The starting design is a 63-residue minibinder that lays two helices across the strands of its target, a DUF306 domain-containing protein from Alphaproteobacteria. All structures and outcomes here are computed predictions, with no measurements behind them.

Target sequence: MRIAMLAVMAALMAMPDAAQAQEFPFGLEVTLDVPQMAGARRRPTIEVGDNGEAKLDLWCKTGRGQFSVAGDTVIFMPGQLTADVCTPQLAQADDALLANLANVANWKRQGDTVLLIGQSTLRFHVNTN

Starting design: SAAERQAVAFEITREMLIPWRKEKRRARRRGDPEGERRAKEISKGILAFLAALLDFLAWLDSQ

The two are predicted to dock like this:
Amino acid sequence: MRIAMLAVMAALMAMPDAAQAQEFPFGLEVTLDVPQMAGARRRPTIEVGDNGEAKLDLWCKTGRGQFSVAGDTVIFMPGQLTADVCTPQLAQADDALLANLANVANWKRQGDTVLLIGQSTLRFHVNTN
Amino acid sequence: SAAERQAVAFEITREMLIPWRKEKRRARRRGDPEGERRAKEISKGILAFLAALLDFLAWLDSQ
């Protein structure tokens, strides 16, 4: 009896990691973890849909894209983007971010930190409300 | 074109990756670890195919 109760409690304690298993942030919004750029009104955010459809709000550009995910592997394909009026520096920063996103191959997540990994690593944090 | 590559990524994700992700979850819920492993491996294969296809289409656009 005591051994069976201990095994049940141990199994329940072990399951919290499974219930909190790290998953690609479908259905969540993430913010790029960078210092605020001079003249920028925001840091880039990505809303990730349940099907991997992405809504991008970058420093200057807004638009859509697609994350396609299996296991720890990911690809990103940018869609249509519309640019606001902004400085050449912010426009160049947007283009560099998009190039890095198009280059990602793997992802990792630890809590609210999400890494998109390619030739460079992009660090995001999950936005909470 | 870029529009064609976007459409391919969307279609393969919607028609192939998402169904196999759902099958992986179903196998997990029914306690079928071999089914879960198989669905995970199939999903990885589909994504690898998509990546190769997108690279090929980008190469064609550059010609």

On the binder's first helix, R5, Q6 and A9 gather around target M77, T13 hydrogen-bonds to target S68, and R21 reaches target F26 and the backbone of target D50. On the second, L47, L50 and L54 cover a largely nonpolar patch that includes target A70, I75 and M77. Each mutant is made from the parent sequence, the best design so far. Residues belong to the binder unless marked as the target's.

Q6 touches target M77, P78 and G79 and hydrogen-bonds to the proline's backbone. If the parent sequence acquires Q6F, which way does binding move?

Sharply downward, the prediction says. No reliable bound arrangement emerges. Phenylalanine cannot make the hydrogen bond, but there are no contacts to confirm that as the cause.

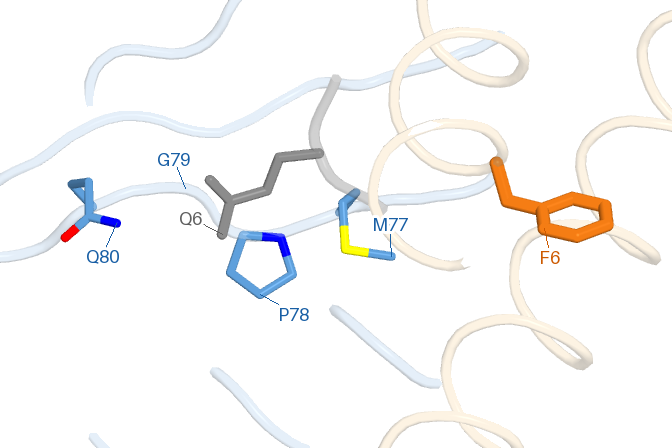
Q6F overlaid on the earlier pose near target M77, P78, G79 and Q80, with the old side chain gray, the new one orange and target residues blue. Each close-up shows one of several predicted models, with close polar atoms joined by dashes; a bond that most other predictions lack is treated as absent in the text.

R5 rests on target M77, and L17 on target S68. Is R5A/L17F affinity-enhancing, affinity-reducing or neutral?

Affinity-reducing, as modelled. The binder cannot be placed with confidence, and either the shortened side chain or the added ring could be responsible.

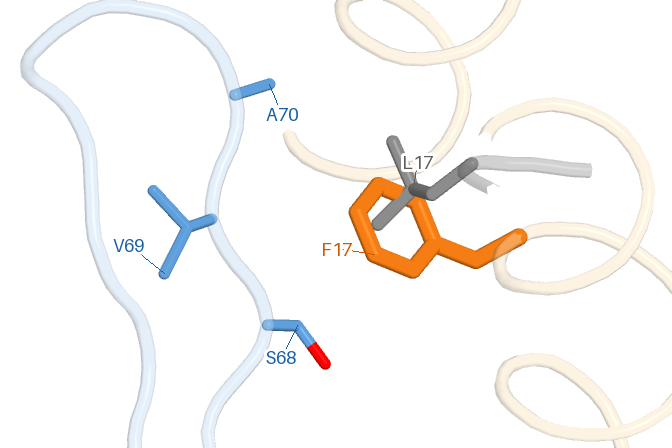
L17F beside target S68, V69 and A70.

K40, on the second helix, has no lasting contact with the target. Does K40E make the binder less sticky?

No, it is predicted to be much stickier, and K40E enters the parent sequence. E40 meets target G71 and K44 settles against target A70, although Q6 loses its hydrogen bond. Reversing the charge may help this lysine- and arginine-rich stretch seat itself; no salt bridge to the target appears.

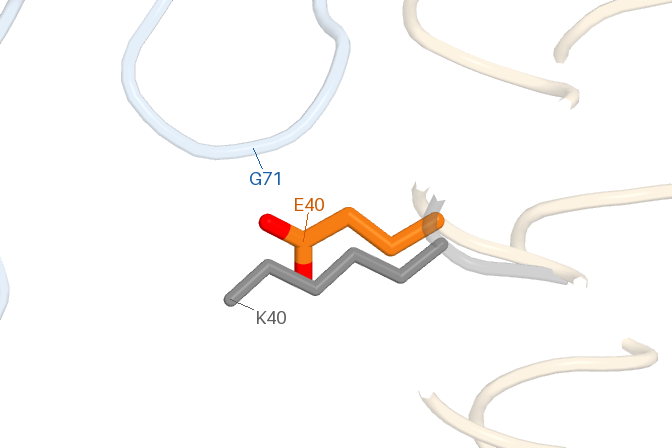
K40E beside target G71.

R25 grazes target E23, S43 sits against target A70, and A51 brushes target I75. Where would R25Q/S43A/A51L take binding?

Far downward, by prediction. L51 presses on target I75, but Q25 and A43 contribute little contact, and the binder shifts, drawing R5 and A9 off target M77. The larger leucine may act as a wedge, though it is not tested alone.

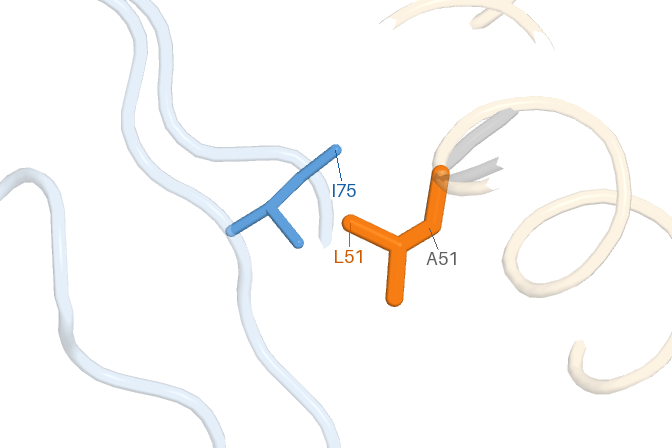
A51L near target I75, with the old binder overlaid on the new pose.

T13 lies against target Q66 and hydrogen-bonds to target S68. How should T13D be classified?

Strongly affinity-reducing, as computed. D13 hydrogen-bonds to both residues, yet A9 leaves target M77 and R21 trades its backbone partner, target D50, for target V69. Partly burying a charge probably costs more than the extra bond repays.

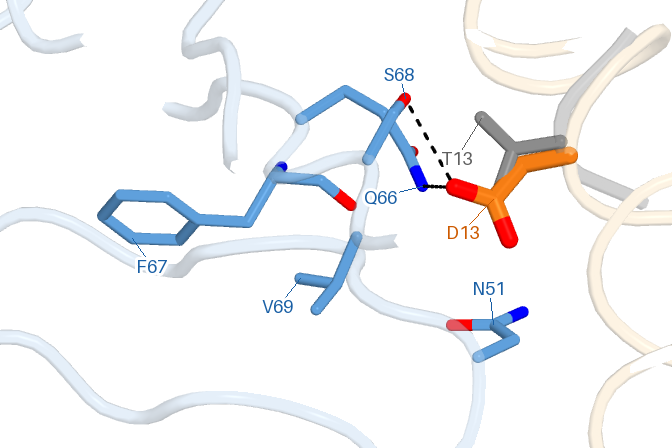
T13D among target N51, Q66, F67, S68 and V69.

A2 and R25 skim target P78 and E23 respectively, while K44 leans on target A70. Is the A2L/R25Q/K44E mutant less sticky?

Yes, it is expected to be far less sticky. E44 touches target A70 and G71, but neither L2 nor Q25 finds a steady partner. The binder slides, bringing F10 onto target F67, S68 and I75 while R5 and A9 leave target M77. No single mutation can be blamed.

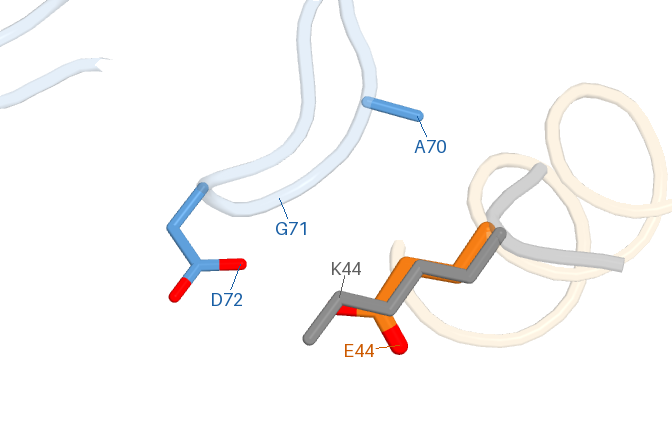
K44E beside target A70, G71 and D72.

E40 contacts target G71, L54 covers target M77, and R25 just reaches target E23. Which way does binding go with R25H/E40Y/L54Y?

Steeply down, in the prediction. H25 has no steady contact, Y40 keeps target G71, and Y54 adds a hydrogen bond to the backbone of target P78. However, R5, T13 and L17 all lose contacts as the binder moves, suggesting that room for the rings comes at the first helix's expense.

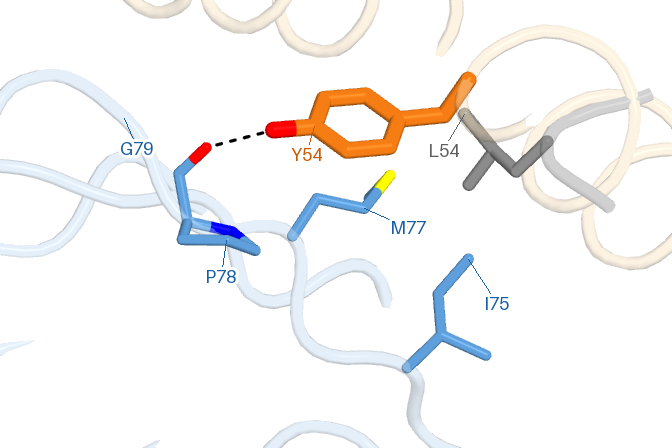
L54Y near target I75, M77, P78 and G79.

With E40 in place, Q6 rests against target G79. Does Q6F enhance affinity, reduce it or leave it alone in this setting?

It greatly reduces predicted affinity. F6 finds no stable partner, and the binder repositions so that F10 replaces R5 and A9 on target M77, while R14 bonds to target Q66. With these neighbours, the ring apparently fails to settle where glutamine sits.

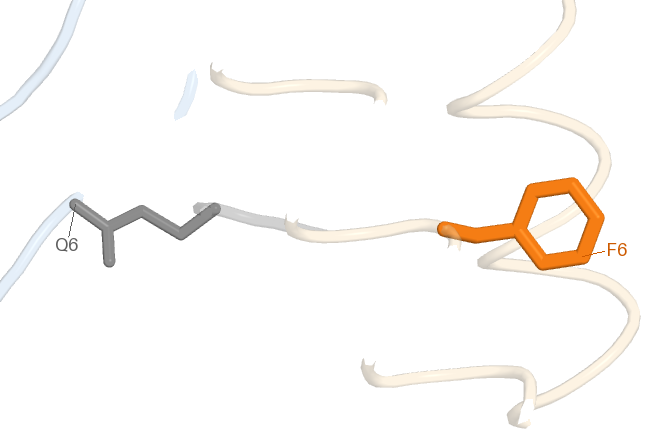
Q6F with the old binder overlaid on the new pose and no target residue near enough to draw.

I18 touches target N51, K44 touches target A70, and L47 nestles among target S68, V69, A70, T73, V74 and I75. Does I18H/K44P/L47W cost stickiness?

Yes, a great deal, as modelled, and no dependable pose is found. Proline can disrupt a helix and tryptophan may overfill the leucine's site, but these effects cannot be separated from that of I18H.

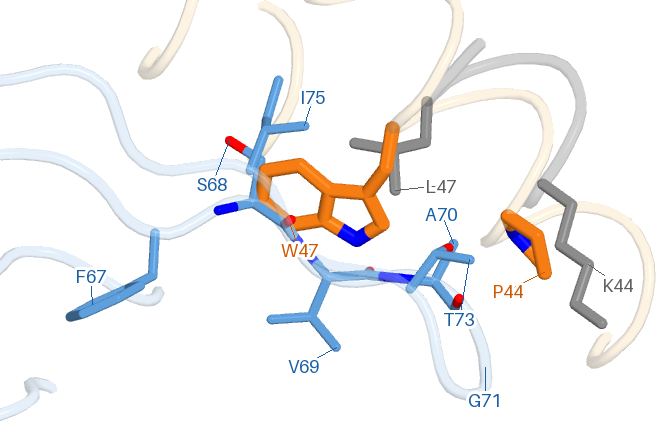
L47W and K44P overlaid on the earlier pose near target S68, V69, A70, T73 and I75.

F10 lies against target E53 and Q66, E11 has no steady partner, and A51 brushes target I75. Where does binding head with F10D/E11Y/A51K?

Far downward, according to the prediction. D10 only grazes target Q66, Y11 stays unengaged, K51 meets target I75, and R5 and A9 lose target M77. An acid near target E53 and a charge against nonpolar target I75 are both plausible liabilities.

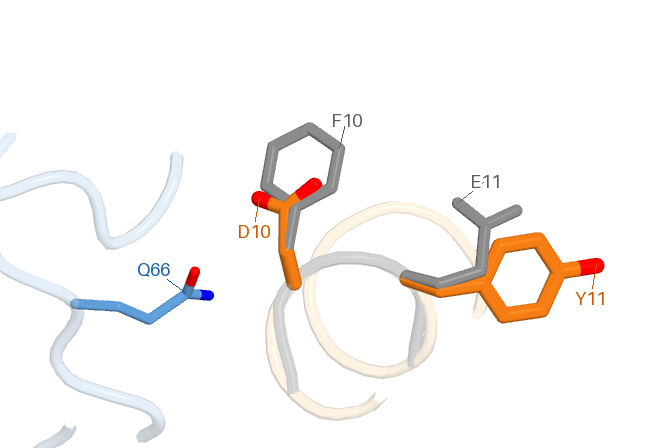
F10D and E11Y with target Q66, the old binder overlaid on the new pose.

R5 contacts target M77, while T13 touches target Q66 and bonds to target S68. Which class does R5W/T13I fall into?

Strongly affinity-reducing, by computation. Neither new residue holds a contact, and the displaced binder also lifts A9 and L54 from target M77. Isoleucine lacks threonine's hydroxyl, which may help align the helix, though W5 could share the blame.

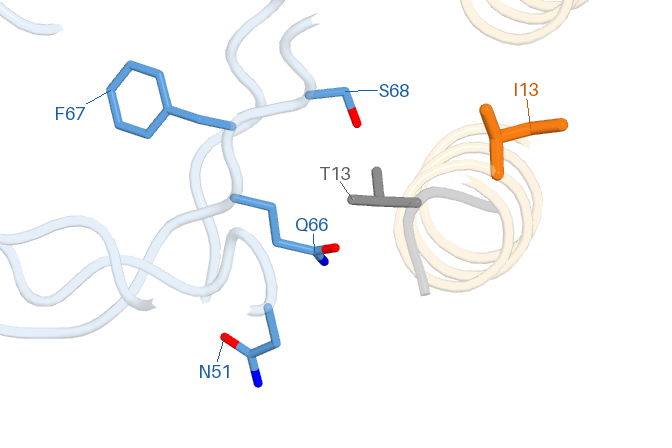
T13I with target N51, Q66, F67 and S68.

Q6 touches target G79, F10 touches target E53 and Q66, and K44 touches target A70. Is the binder less sticky with Q6E/F10H/K44L?

No, it is predicted to be stickier, and all three mutations are carried forward. E6 forms a salt bridge with target R64 and contacts target G65, P78 and G79. H10 stays against target E53 and hydrogen-bonds to target Q66, while L44 offers target A70 a nonpolar partner. Each pairing makes chemical sense, but their separate contributions are unknown.

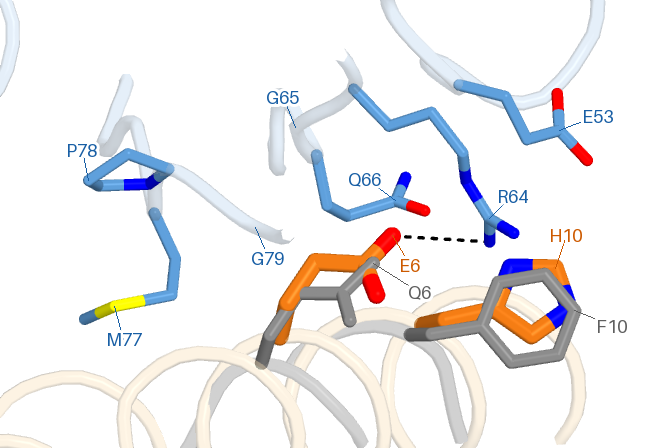
Q6E and F10H with target E53, R64, G65, Q66, P78 and G79.

T13 still hydrogen-bonds to target S68. If this parent sequence acquires T13D, which way does binding move?

Downward, the prediction says. D13 keeps the bond and lies against target Q66 and S68, but A9 loses target M77 and A3 loses target Q80. Again, the site seems to prefer an uncharged hydrogen-bonding group.

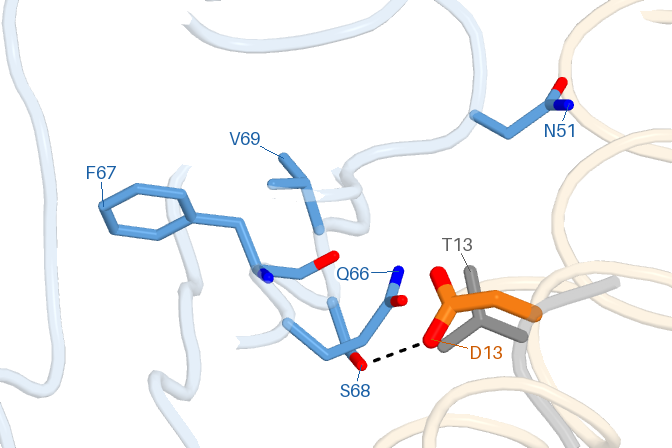
T13D beside target N51, Q66, F67, S68 and V69.

E6 pairs with target R64 and touches target G65, P78 and G79, while I18 rests on target N51. Is E6F/I18L enhancing, reducing or neutral?

Affinity-enhancing, as modelled, and both mutations join the parent sequence. F6 spreads over target R64, G65, Q66, P78 and G79, while L18 only skims target N51. Glycine and proline offer a shallow surface that could suit a flat ring. Since F6 fares badly earlier, its value probably depends on H10, L44 or L18.

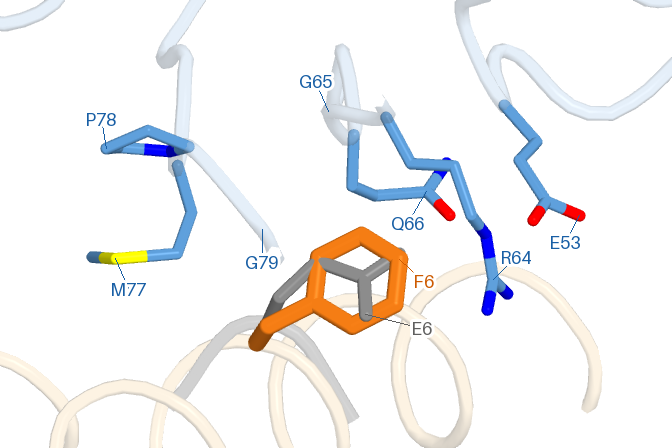
E6F with target R64, G65, Q66, P78 and G79.

H10 hydrogen-bonds to target Q66, and L44 sits on target A70. Does H10F/L44K, which restores two starting residues, make the binder less sticky?

Yes, predicted binding is far weaker. K44 retains target A70, but F10 moves onto target I75 and M77, and the shifted F6 loses target R64 and G65. This resembles the second Q6F mutant, suggesting that a phenylalanine at position 10 can pull the helix toward a competing placement. L44K may contribute too.

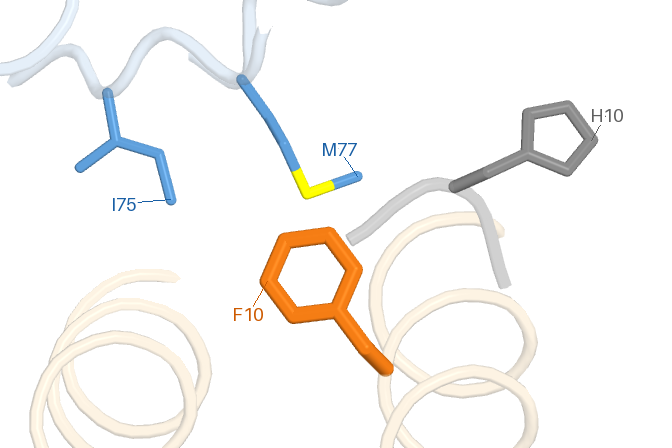
H10F near target I75 and M77, with the old binder overlaid on the new pose.

L54 lies against target M77. What direction does binding take with L54S?

A steep fall is predicted, with no trustworthy bound pose. Small, polar serine probably cannot replace leucine's hydrophobic cover over the methionine.

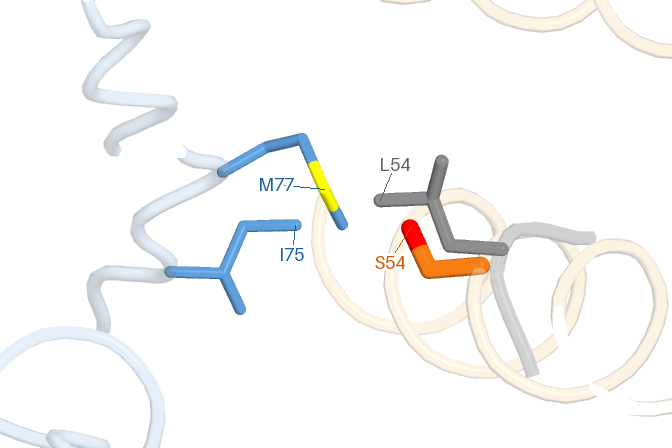
L54S overlaid on the earlier pose near target I75 and M77.

L47 fits among target S68, V69, A70, T73 and I75. How does L47Q rate for affinity?

Strongly reducing, as computed, and the binder's placement becomes uncertain. Glutamine is similar in size, so the likely problem is a polar amide in a site suited to a hydrocarbon.

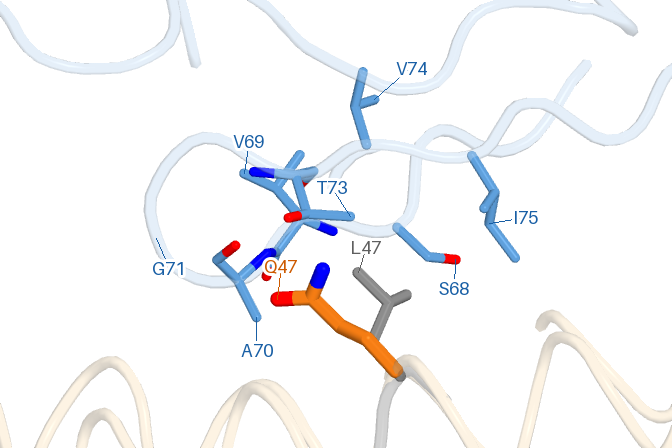
L47Q overlaid on the earlier pose among target S68, V69, A70, T73 and I75.

F6 covers target R64, G65, Q66, P78 and G79, while T13 touches target Q66 and bonds to target S68. Is F6S/T13S less sticky?

No, it is expected to be about equally sticky, and the parent sequence stays unchanged. S6 only brushes its surroundings and A9 loses target M77, but S13 keeps the hydrogen bond. H10 also gains contact with target Q66, and the backbone of R14 bonds to target N51. These gains may offset the missing ring.

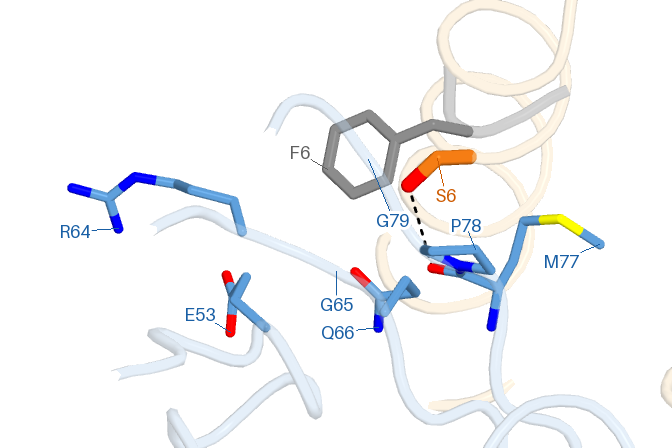
F6S with target R64, G65, Q66, M77, P78 and G79.

L47 occupies its site between target S68 and I75, L50 touches target I75, and L54 touches target M77. Which way would L47F/L50Y/L54F move binding?

Far downward, by prediction, with no convincing bound arrangement. Three aromatic rings may be too bulky for this face, although the mutant does not show which one matters.

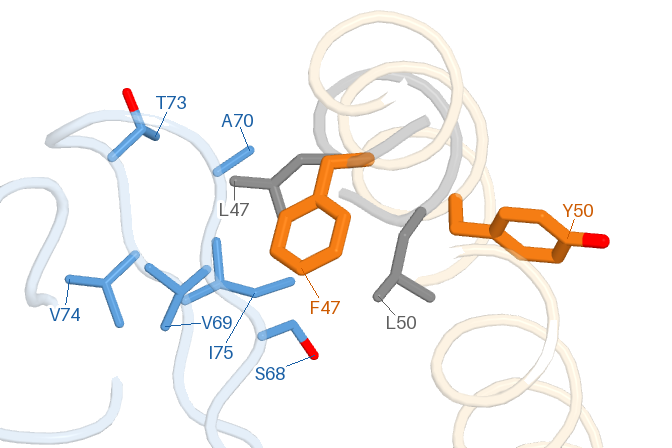
L47F and L50Y overlaid on the earlier pose near target S68, V69, A70, T73, V74 and I75.

The best design overall differs from the start by Q6F/F10H/I18L/K40E/K44L. It is predicted to bind far better, and its interface is modelled with confidence.

Final design: SAAERFAVAHEITREMLLPWRKEKRRARRRGDPEGERRAEEISLGILAFLAALLDFLAWLDSQ

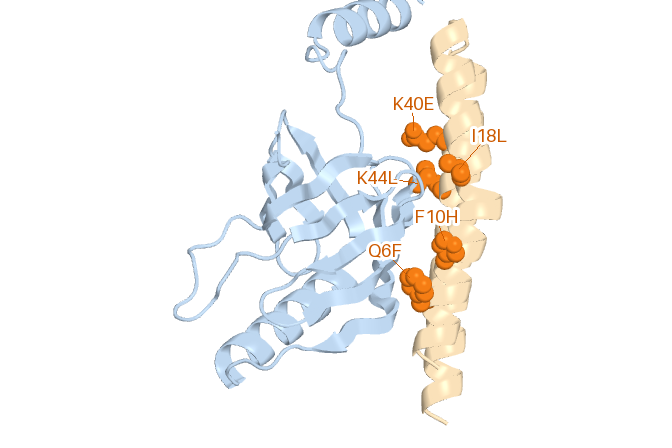
The whole final complex, with the target pale blue, the binder pale orange and side chains that differ from the start as orange spheres.

What does this target want from a binder?

The predictions favor a row of leucines at 47, 50 and 54 over target A70, I75 and M77, with the most direct evidence for L47 and L54. They also favor glutamate at 40 beside target G71, the only gain traced to a single mutation. Leucine at 44 accompanies a further gain.

On the first helix, they favor a small, neutral hydroxyl at 13 for target S68 and, alongside L44, histidine at 10 for target Q66. Position 6 depends on context: phenylalanine suits the surface around target G65 and P78 in the final design, yet serine does about as well when paired with S13. R21 holds target F26 and D50, while R5 and A9 sit on target M77, contacts that many poorer mutants lose.

The predictions argue against aspartate at 13, polar residues at 47 or 54, and filling the leucine row with aromatic rings. They also disfavor gaining a local contact at the price of sliding the first helix off target M77.